Q: The target is an FHA domain-containing protein from Pseudomonadota, possibly just one domain of it: MTLKRITLQLARNPGITEGDARIGYFIVAPLTGDGHLDVDTWREHKKECRVTRFHPDPDEHATGLLTHRGNQWKFHYDDEDEGDDEAGYRLGDHVFKEGEYITVASHGETPLTYRITDISDV

The starting design is an 80-residue minibinder: MTAKEVLEEIKEKSPEAYKILMMYVKSAKDKIPKLSDKKAKRFAKSAGQMIGLNSEEKKYYYEKVYKLAKKMREEAEANQ

Predicted structure:
């Protein structure tokens, strides 16, 4: 079982008609054979499961960890000024495959939809 | 060493790392030279985490991208 680097890029959303490939996340996480986030393997590799938020504005970049608590996956950022935790909507239920869509709730705002554009071995 | 030369060094070492890095260096070209030192380090940490595959690569790319941001600042200031 190996860690995967998963790329999410902003997809079409209300008010964002063409998405934006410059906005998104890199997530390092273990996947099961079925493509789901592997909680047991994550528990053994917590420090290696990093998240990076990227954005055209460099001030919007952030780094942190993929965390799991109470059956929910969140992105927890290293510094206070990088923002509050972000939550993946039902992320544990998703099959991670290129072309699938993931919803992330950012800063307590309306959730936005991202497309999985790459999954690579780490 | 110029900003361009730092980018070419990254491309030579890893075309994939270069591809990922350029996704947001191009879009942020005007903003990167204006980052404070603290924010430049944060940007470089972000890049190292994204494109480095292990501890050694993460440190290497952190240092290269931080150098890149500093060179972009110096070059922008030299055009004043």
């Amino acid at each position: 079982m190996t860690l995967k680097r998963i790329t999410l890029q902003l997809a079409r959303n209300p008010g964002i008609t063409e998405g934006d490939a410059r906005i998104g996340y890199f997530i390092v996480a273990p996947l099961t054979g079925d493509g789901h986030l592997d909680v047991d393997t994550w528990r053994e590799h917590k420090k290696e499961c990093r998240v990076t938020r990227f954005h055209p504005d460099p001030d919007e970049h952030a780094t942190g960890l993929l965390t799991h608590r109470g059956n929910q996956w969140k992105f927890h950022y290293d510094d206070e000024d990088e923002g509050d935790d972000e939550a993946g909507y039902r992320l544990g239920d998703h099959v991670f495959k290129e072309g699938e869509y993931i919803t992330v709730a950012s800063h307590g705002e309306t959730p936005l939809t991202y497309r999985i554009t790459d999954i690579s071995d780490v | 060493m110029t900003a361009k030369e730092v980018l070419e060094e990254i491309k030579e070492k890893s075309p994939e790392a270069y591809k990922i890095l350029m996704m947001y260096v191009k879009s942020a070209k005007d903003k990167i030279p204006k980052l404070s030192d603290k924010k430049a380090k944060r940007f470089a940490k972000s890049a190292g985490q994204m494109i480095g595959l292990n501890s050694e690569e993460k440190k290497y790319y952190y240092e290269k991208v931080y150098k890149l941001a500093k060179k972009m600042r110096e070059e922008a200031e030299a055009n004043q």

How does it sit on the target?

A: The predictions give it no dependable position. Every structure and binding outcome discussed here is computed, not measured. Each variant is built from, and compared with, the best design so far, called the reference.

Q: Could Q49F, in the binder's third helix, strengthen binding?

A: No, predicted binding stays about level, and the start remains the reference. Neither design settles on the target, so there are no contacts to interpret.

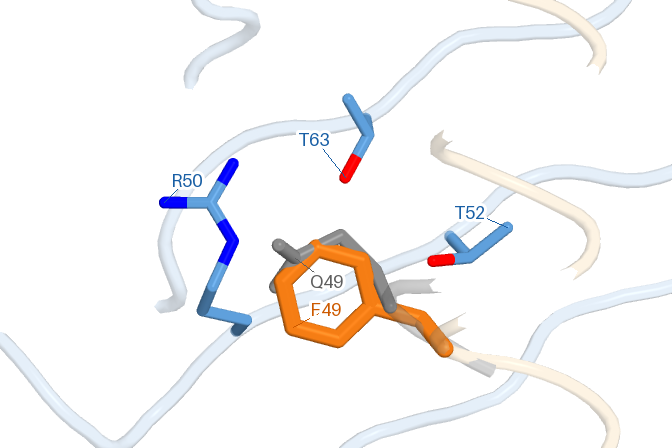
Q49F near target R50, T52 and T63, with the old side chain gray, the new one orange and target residues blue. These views use one predicted model apiece and draw its polar contacts as dashes; a bond that most other predictions lack is treated as absent in the text.

Q: Is the binder worse after L35M, at a loop position with no established contacts?

A: Yes, it is predicted to bind worse, so L35 stays. This variant also lacks a reliable pose, leaving the drop unexplained.

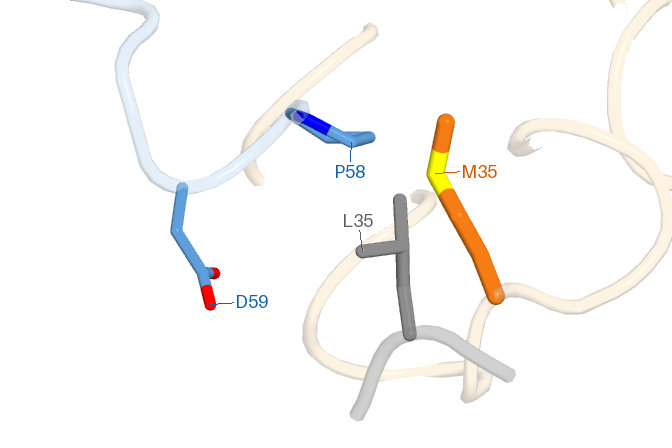
L35M beside target P58 and D59.

Q: Does pairing Y24F in helix 2 with L53D in a loop hurt or help? Neither old residue has an assignable partner.

A: It helps in the predictions, and this variant becomes the reference. The binder now takes a defined position. Its F24 packs against target R22, F54, H55 and H61, while its D53 forms a salt bridge with target R5. Removing the tyrosine hydroxyl may suit that largely aromatic patch, and aspartate complements arginine as leucine cannot, but the two contributions cannot be separated.

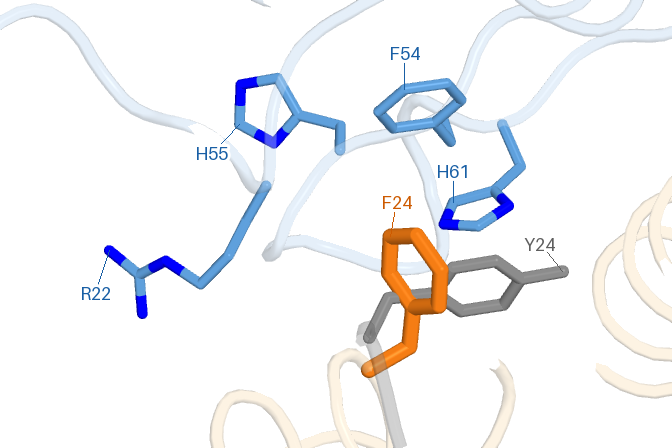
Y24F among target R22, F54, H55 and H61.

Q: In helix 3, binder R42 pairs with target D81 and leans on E82, F43 rests on target P58 and H61, and M50 covers target F26, T52 and F54. Could R42E, F43M and M50G boost binding?

A: No, they likely reduce it greatly, and none is kept. The defined pose disappears. Plausibly, glutamate repels the target's acids while the other two substitutions strip away hydrophobic packing.

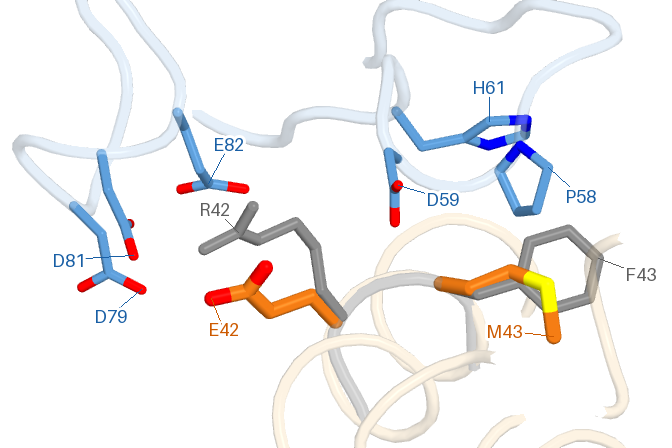
R42E and F43M laid onto the reference pose, near target P58, H61, D81 and E82.

Q: Binder L35 now lies against target P58. Is the binder worse after L35D?

A: Yes, far worse by prediction, so leucine stays. The variant cannot be placed reliably. A proline ring offers a nonpolar surface, which probably cannot repay the cost of pulling water away from a charged aspartate.

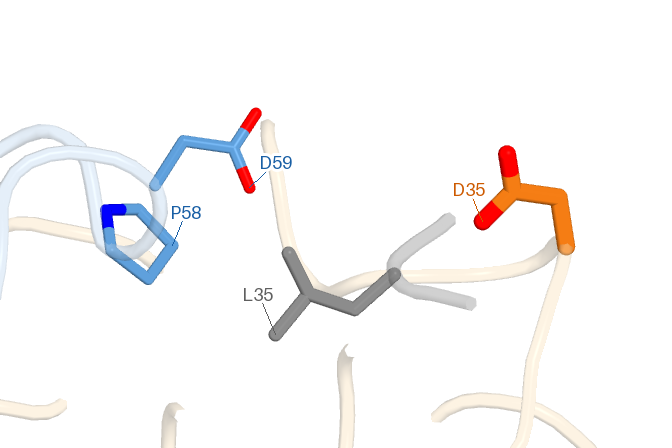
L35D laid onto the reference pose, beside target P58 and D59.

Q: Do F24S, S46T and M50Q together hurt or help? Binder F24 and M50 share target F54, and S46 in helix 3 hydrogen-bonds to target H61.

A: They hurt predicted binding badly and are dropped. No convincing pose remains. Making two hydrophobic contacts polar is a likely cause, and threonine's extra methyl might crowd the histidine, though neither effect is isolated.

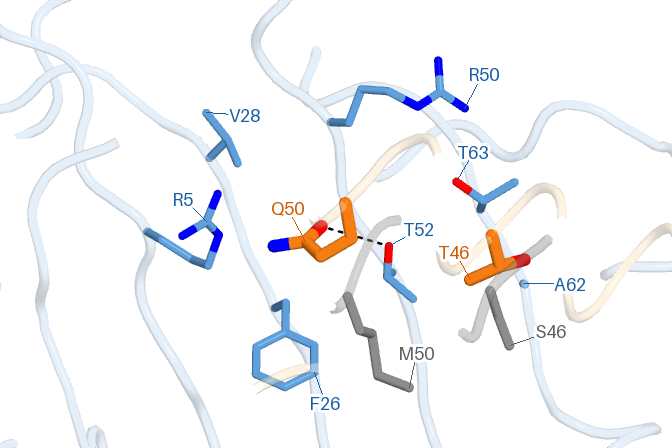
M50Q and S46T with target F26, R50, T52 and T63.

Q: Binder I32, in a loop, only grazes target P58. Could I32E improve binding?

A: No, binding is expected to fall sharply, and I32 stays. The placement becomes uncertain, which so light a contact hardly explains. Perhaps isoleucine also supports the shape of the binder's own loop.

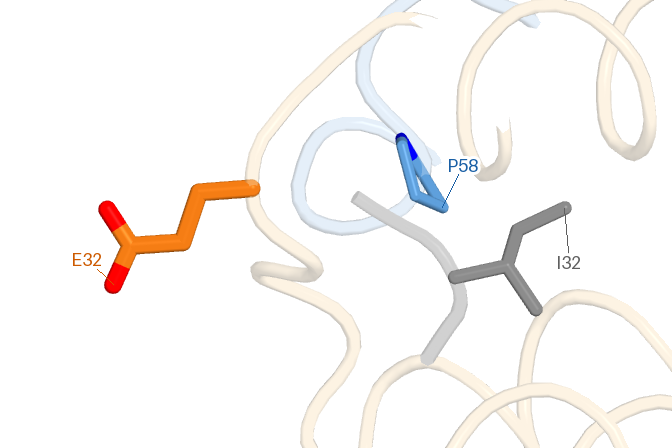
I32E laid onto the reference pose, near target P58.

Q: Is the binder worse with M50Y alone? That methionine lies across the target's strand residues F26, T52 and F54.

A: Yes, it is modelled as much worse, with no settled pose, so M50 is retained. A flexible methionine can mold itself to this surface, whereas a rigid ring tipped with a hydroxyl may not fit.

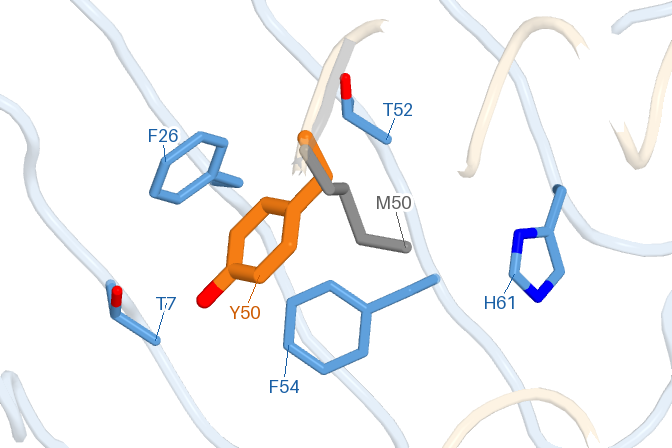
M50Y laid onto the reference pose, with target F26, T52 and F54.

Q: Binder Q49 hydrogen-bonds to target R50 and touches T63, while M50 covers the neighboring strand patch. Do Q49V and M50V hurt or help?

A: They hurt greatly in the predictions, and the reference stands. The binder loses its clear position. Valine cannot make glutamine's side-chain hydrogen bond, reaches less far than methionine and is less favorable in helices, any of which could matter.

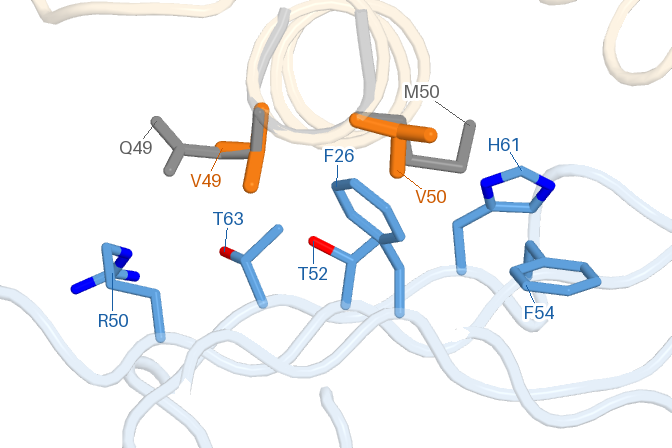
M50V and Q49V laid onto the reference pose, with target F26, R50, T52, F54 and T63.

Q: Could F24S with Q49F tighten binding? These replace the binder's ring beside target F54 and H61 and its hydrogen bond to target R50.

A: No, they likely weaken it severely, and both are discarded. No trustworthy pose emerges. Serine is presumably too small and polar to replace the ring, although Q49F may share the blame.

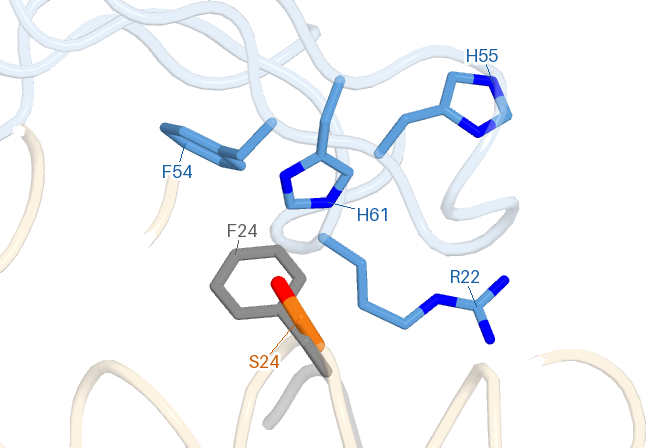
F24S among target R22, F54, H55 and H61.

Q: Binder M23 touches target R22, F24 fills the patch beside it, and R42 pairs with target D81. Is the binder worse after M23L, F24W and R42K?

A: Yes, it is predicted to bind worse, so these are not carried forward. The pose shifts: L23 meets target Q9, F26 and F54, W24 meets target F26, F54 and H61, and K42 pairs with target D79 and E82. Binder K19 gains a salt bridge to target D118 and binder I20 gains packing, but binder K31 and K38 lose their bridges to target D57 and D81. The bulkier tryptophan may be pushing the binder into a less favorable arrangement.

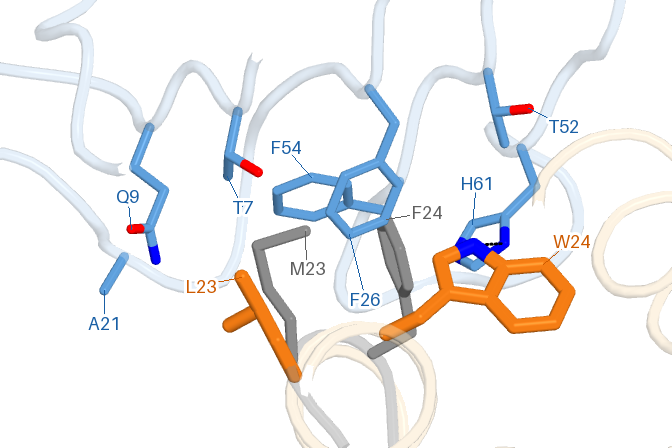
F24W and M23L, with the old binder laid onto the new pose, near target Q9, F26, F54 and H61.

Q: Do F24W, S27A and Q49N hurt or help? Binder F24 and loop residue S27 both contact target R22, and Q49 reaches target R50.

A: They hurt computed binding heavily, and none stays. The binder has no dependable placement. Tryptophan may again be too large, and asparagine may be too short to reach the arginine.

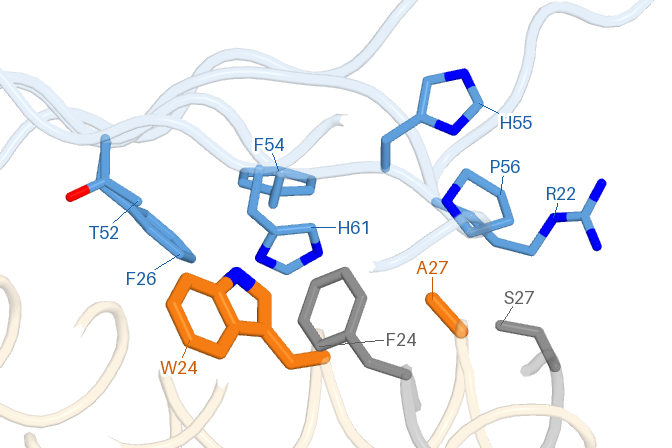
F24W and S27A with target R22, F54, H55 and H61.

Q: Could S27D alone boost binding, given that the serine rests against target R22?

A: Yes, it likely does, and this variant becomes the reference. D27 forms a salt bridge with target R22, so matching that positive charge is the probable benefit. Elsewhere, binder R42 gains a bridge to target D79, and binder K45 loses a hydrogen bond to target T63.

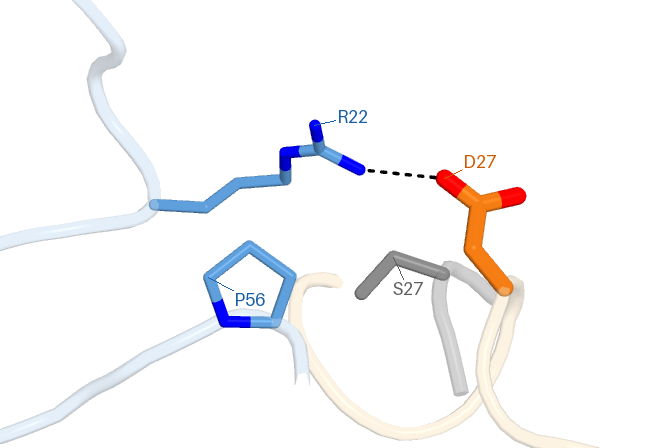
S27D beside target R22 and P56.

Q: Is the binder worse after F24N, I32K and S46D? Its F24 sits by target F54, I32 on target P58, and S46 bonds to target H61.

A: Yes, it is expected to bind far worse, so the reference holds. No clear pose survives. Replacing two nonpolar contacts with polar groups and adding charge at the serine's position could each disrupt the fit.

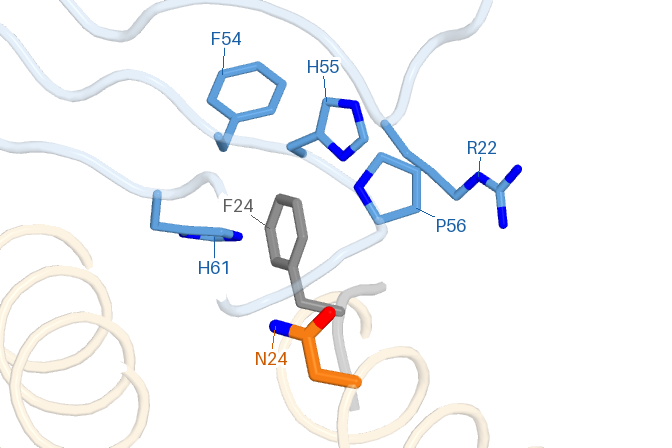
F24N laid onto the reference pose, among target R22, F54, H55 and H61.

Q: Binder F43 nestles against target P58 and H61. Does F43E hurt or help?

A: It hurts predicted binding severely, and F43 stays. The variant finds no reliable position. Glutamate removes a broad surface for packing against those rings, and its charge may be unwelcome near target D59.

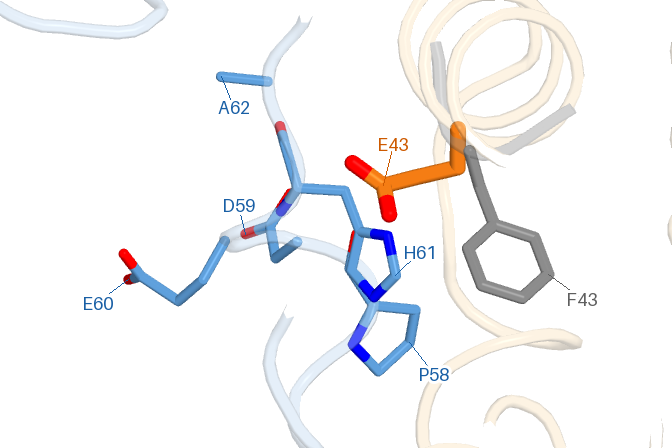
F43E laid onto the reference pose, near target P58, D59, E60 and H61.

Q: Neither binder L21 in helix 2 nor K34 in a loop touches the target consistently. Could L21F with K34Y strengthen binding?

A: No, binding likely drops a great deal, and both are rejected. The pose becomes uncertain, and interface contacts do not explain why. The larger rings might disturb the binder's own fold.

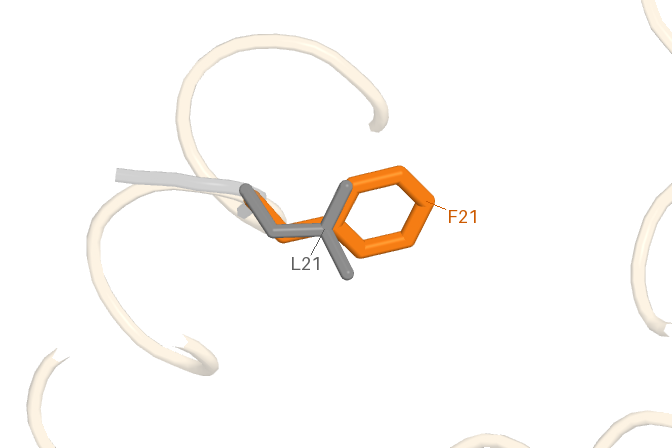
L21F, with no target residue close enough to be drawn.

Q: Binder S46 still hydrogen-bonds to target H61, while Q49 now only brushes target R50, T52 and T63. Is the binder worse after S46N and Q49H?

A: Yes, much worse in the predictions, so neither is kept. There is no firm pose to inspect. Position 46 may have room only for a small side chain, consistent with the threonine and aspartate variants, although all carry other substitutions.

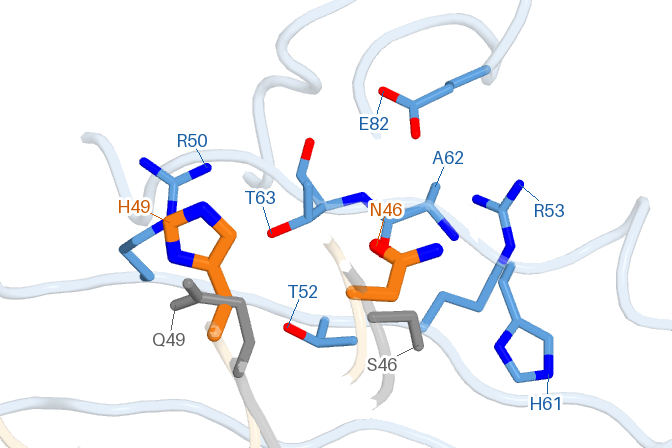
S46N and Q49H with target R50, T52, H61 and T63.

Q: Do R42A, K45S and A47Q in helix 3 hurt or help? Binder R42 bridges to target D79, D81 and E82. Binder K45 pairs with target D78 and touches T63 but lies near the positive R50, and binder A47 has no steady partner.

A: They help predicted binding, and all three enter the reference. A42 and Q47 just brush target H61, and S45 grazes target T63. Binder K39 gains a hydrogen bond to the backbone of target D59 and a salt bridge with E82, while binder K31 loses its bridge to target D57. Relieved repulsion near target R50 and the new K39 contacts may outweigh the lost bridges, but no single substitution can be credited.

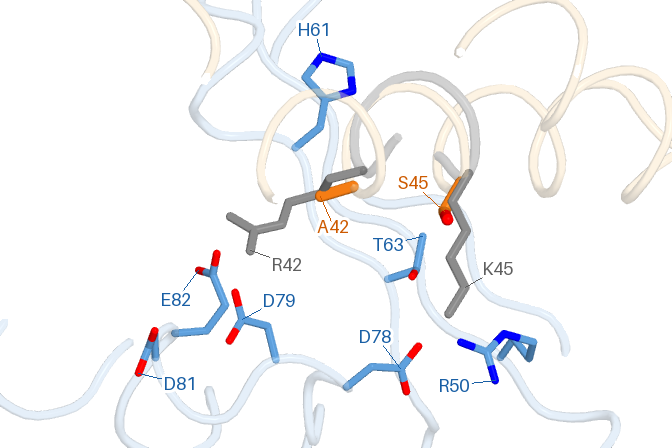
R42A and K45S with target R50, H61, T63, D78, D79, D81 and E82.

Q: Could A28Y, S46E and D53Y boost binding? Binder loop residue A28 touches target P58, S46 bonds to target H61, and D53 holds target R5 through a salt bridge and a backbone hydrogen bond.

A: No, they likely reduce it drastically and are set aside. The binder no longer docks convincingly. Larger residues at 28 and 46 may crowd the interface, and tyrosine at 53 cannot supply a negative charge.

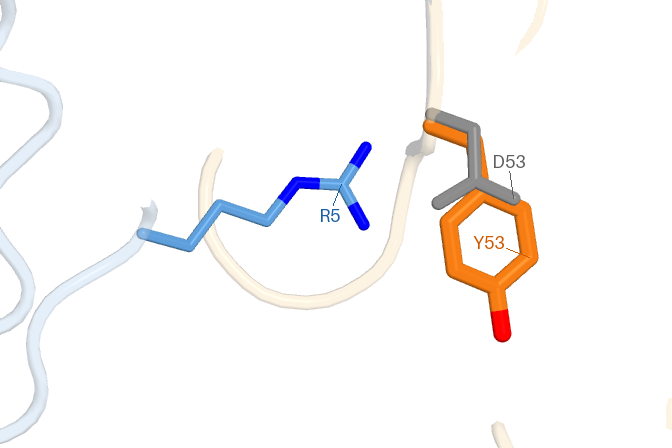
D53Y laid onto the reference pose, beside target R5.

Q: Which design ranks best overall?

A: The one carrying Y24F, S27D, R42A, K45S, A47Q and L53D. It is predicted to bind far better than the start, with a confidently modelled interface. Its sequence is: MTAKEVLEEIKEKSPEAYKILMMFVKDAKDKIPKLSDKKAKAFASSQGQMIGDNSEEKKYYYEKVYKLAKKMREEAEANQ

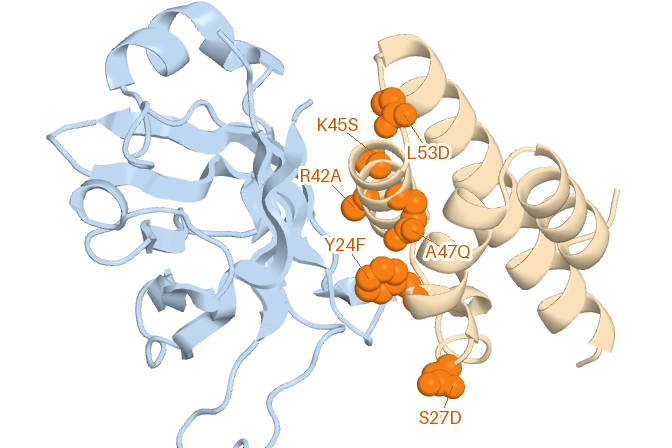
The whole final complex, with the target pale blue, the binder pale orange and side chains that differ from the start as orange spheres.

Q: What does this target want from a binder?

A: The predictions favor a closely fitted hydrophobic center. That means phenylalanine at binder position 24 against target R22, F54, H55 and H61, flexible methionine at 50 across target F26, T52 and F54, and phenylalanine at 43 against target P58 and H61. The binder's nonpolar A28, I32 and L35, along with K31, surround that same proline, and a small serine at 46 hydrogen-bonds to target H61.

Around this center, they favor complementary charges: binder D27 for target R22, D53 for target R5, and lysines at 38 and 39 for target D81 and E82. More salt bridges are not automatically better, since small residues at 42 and 45, together with Q47, outrank the charged originals.

The clearest things to avoid, from single substitutions, are acids at binder positions 32, 35 and 43 and tyrosine at 50. Combined substitutions also argue against polar residues or tryptophan at 24, larger side chains at 46, and short or polar ones at 50.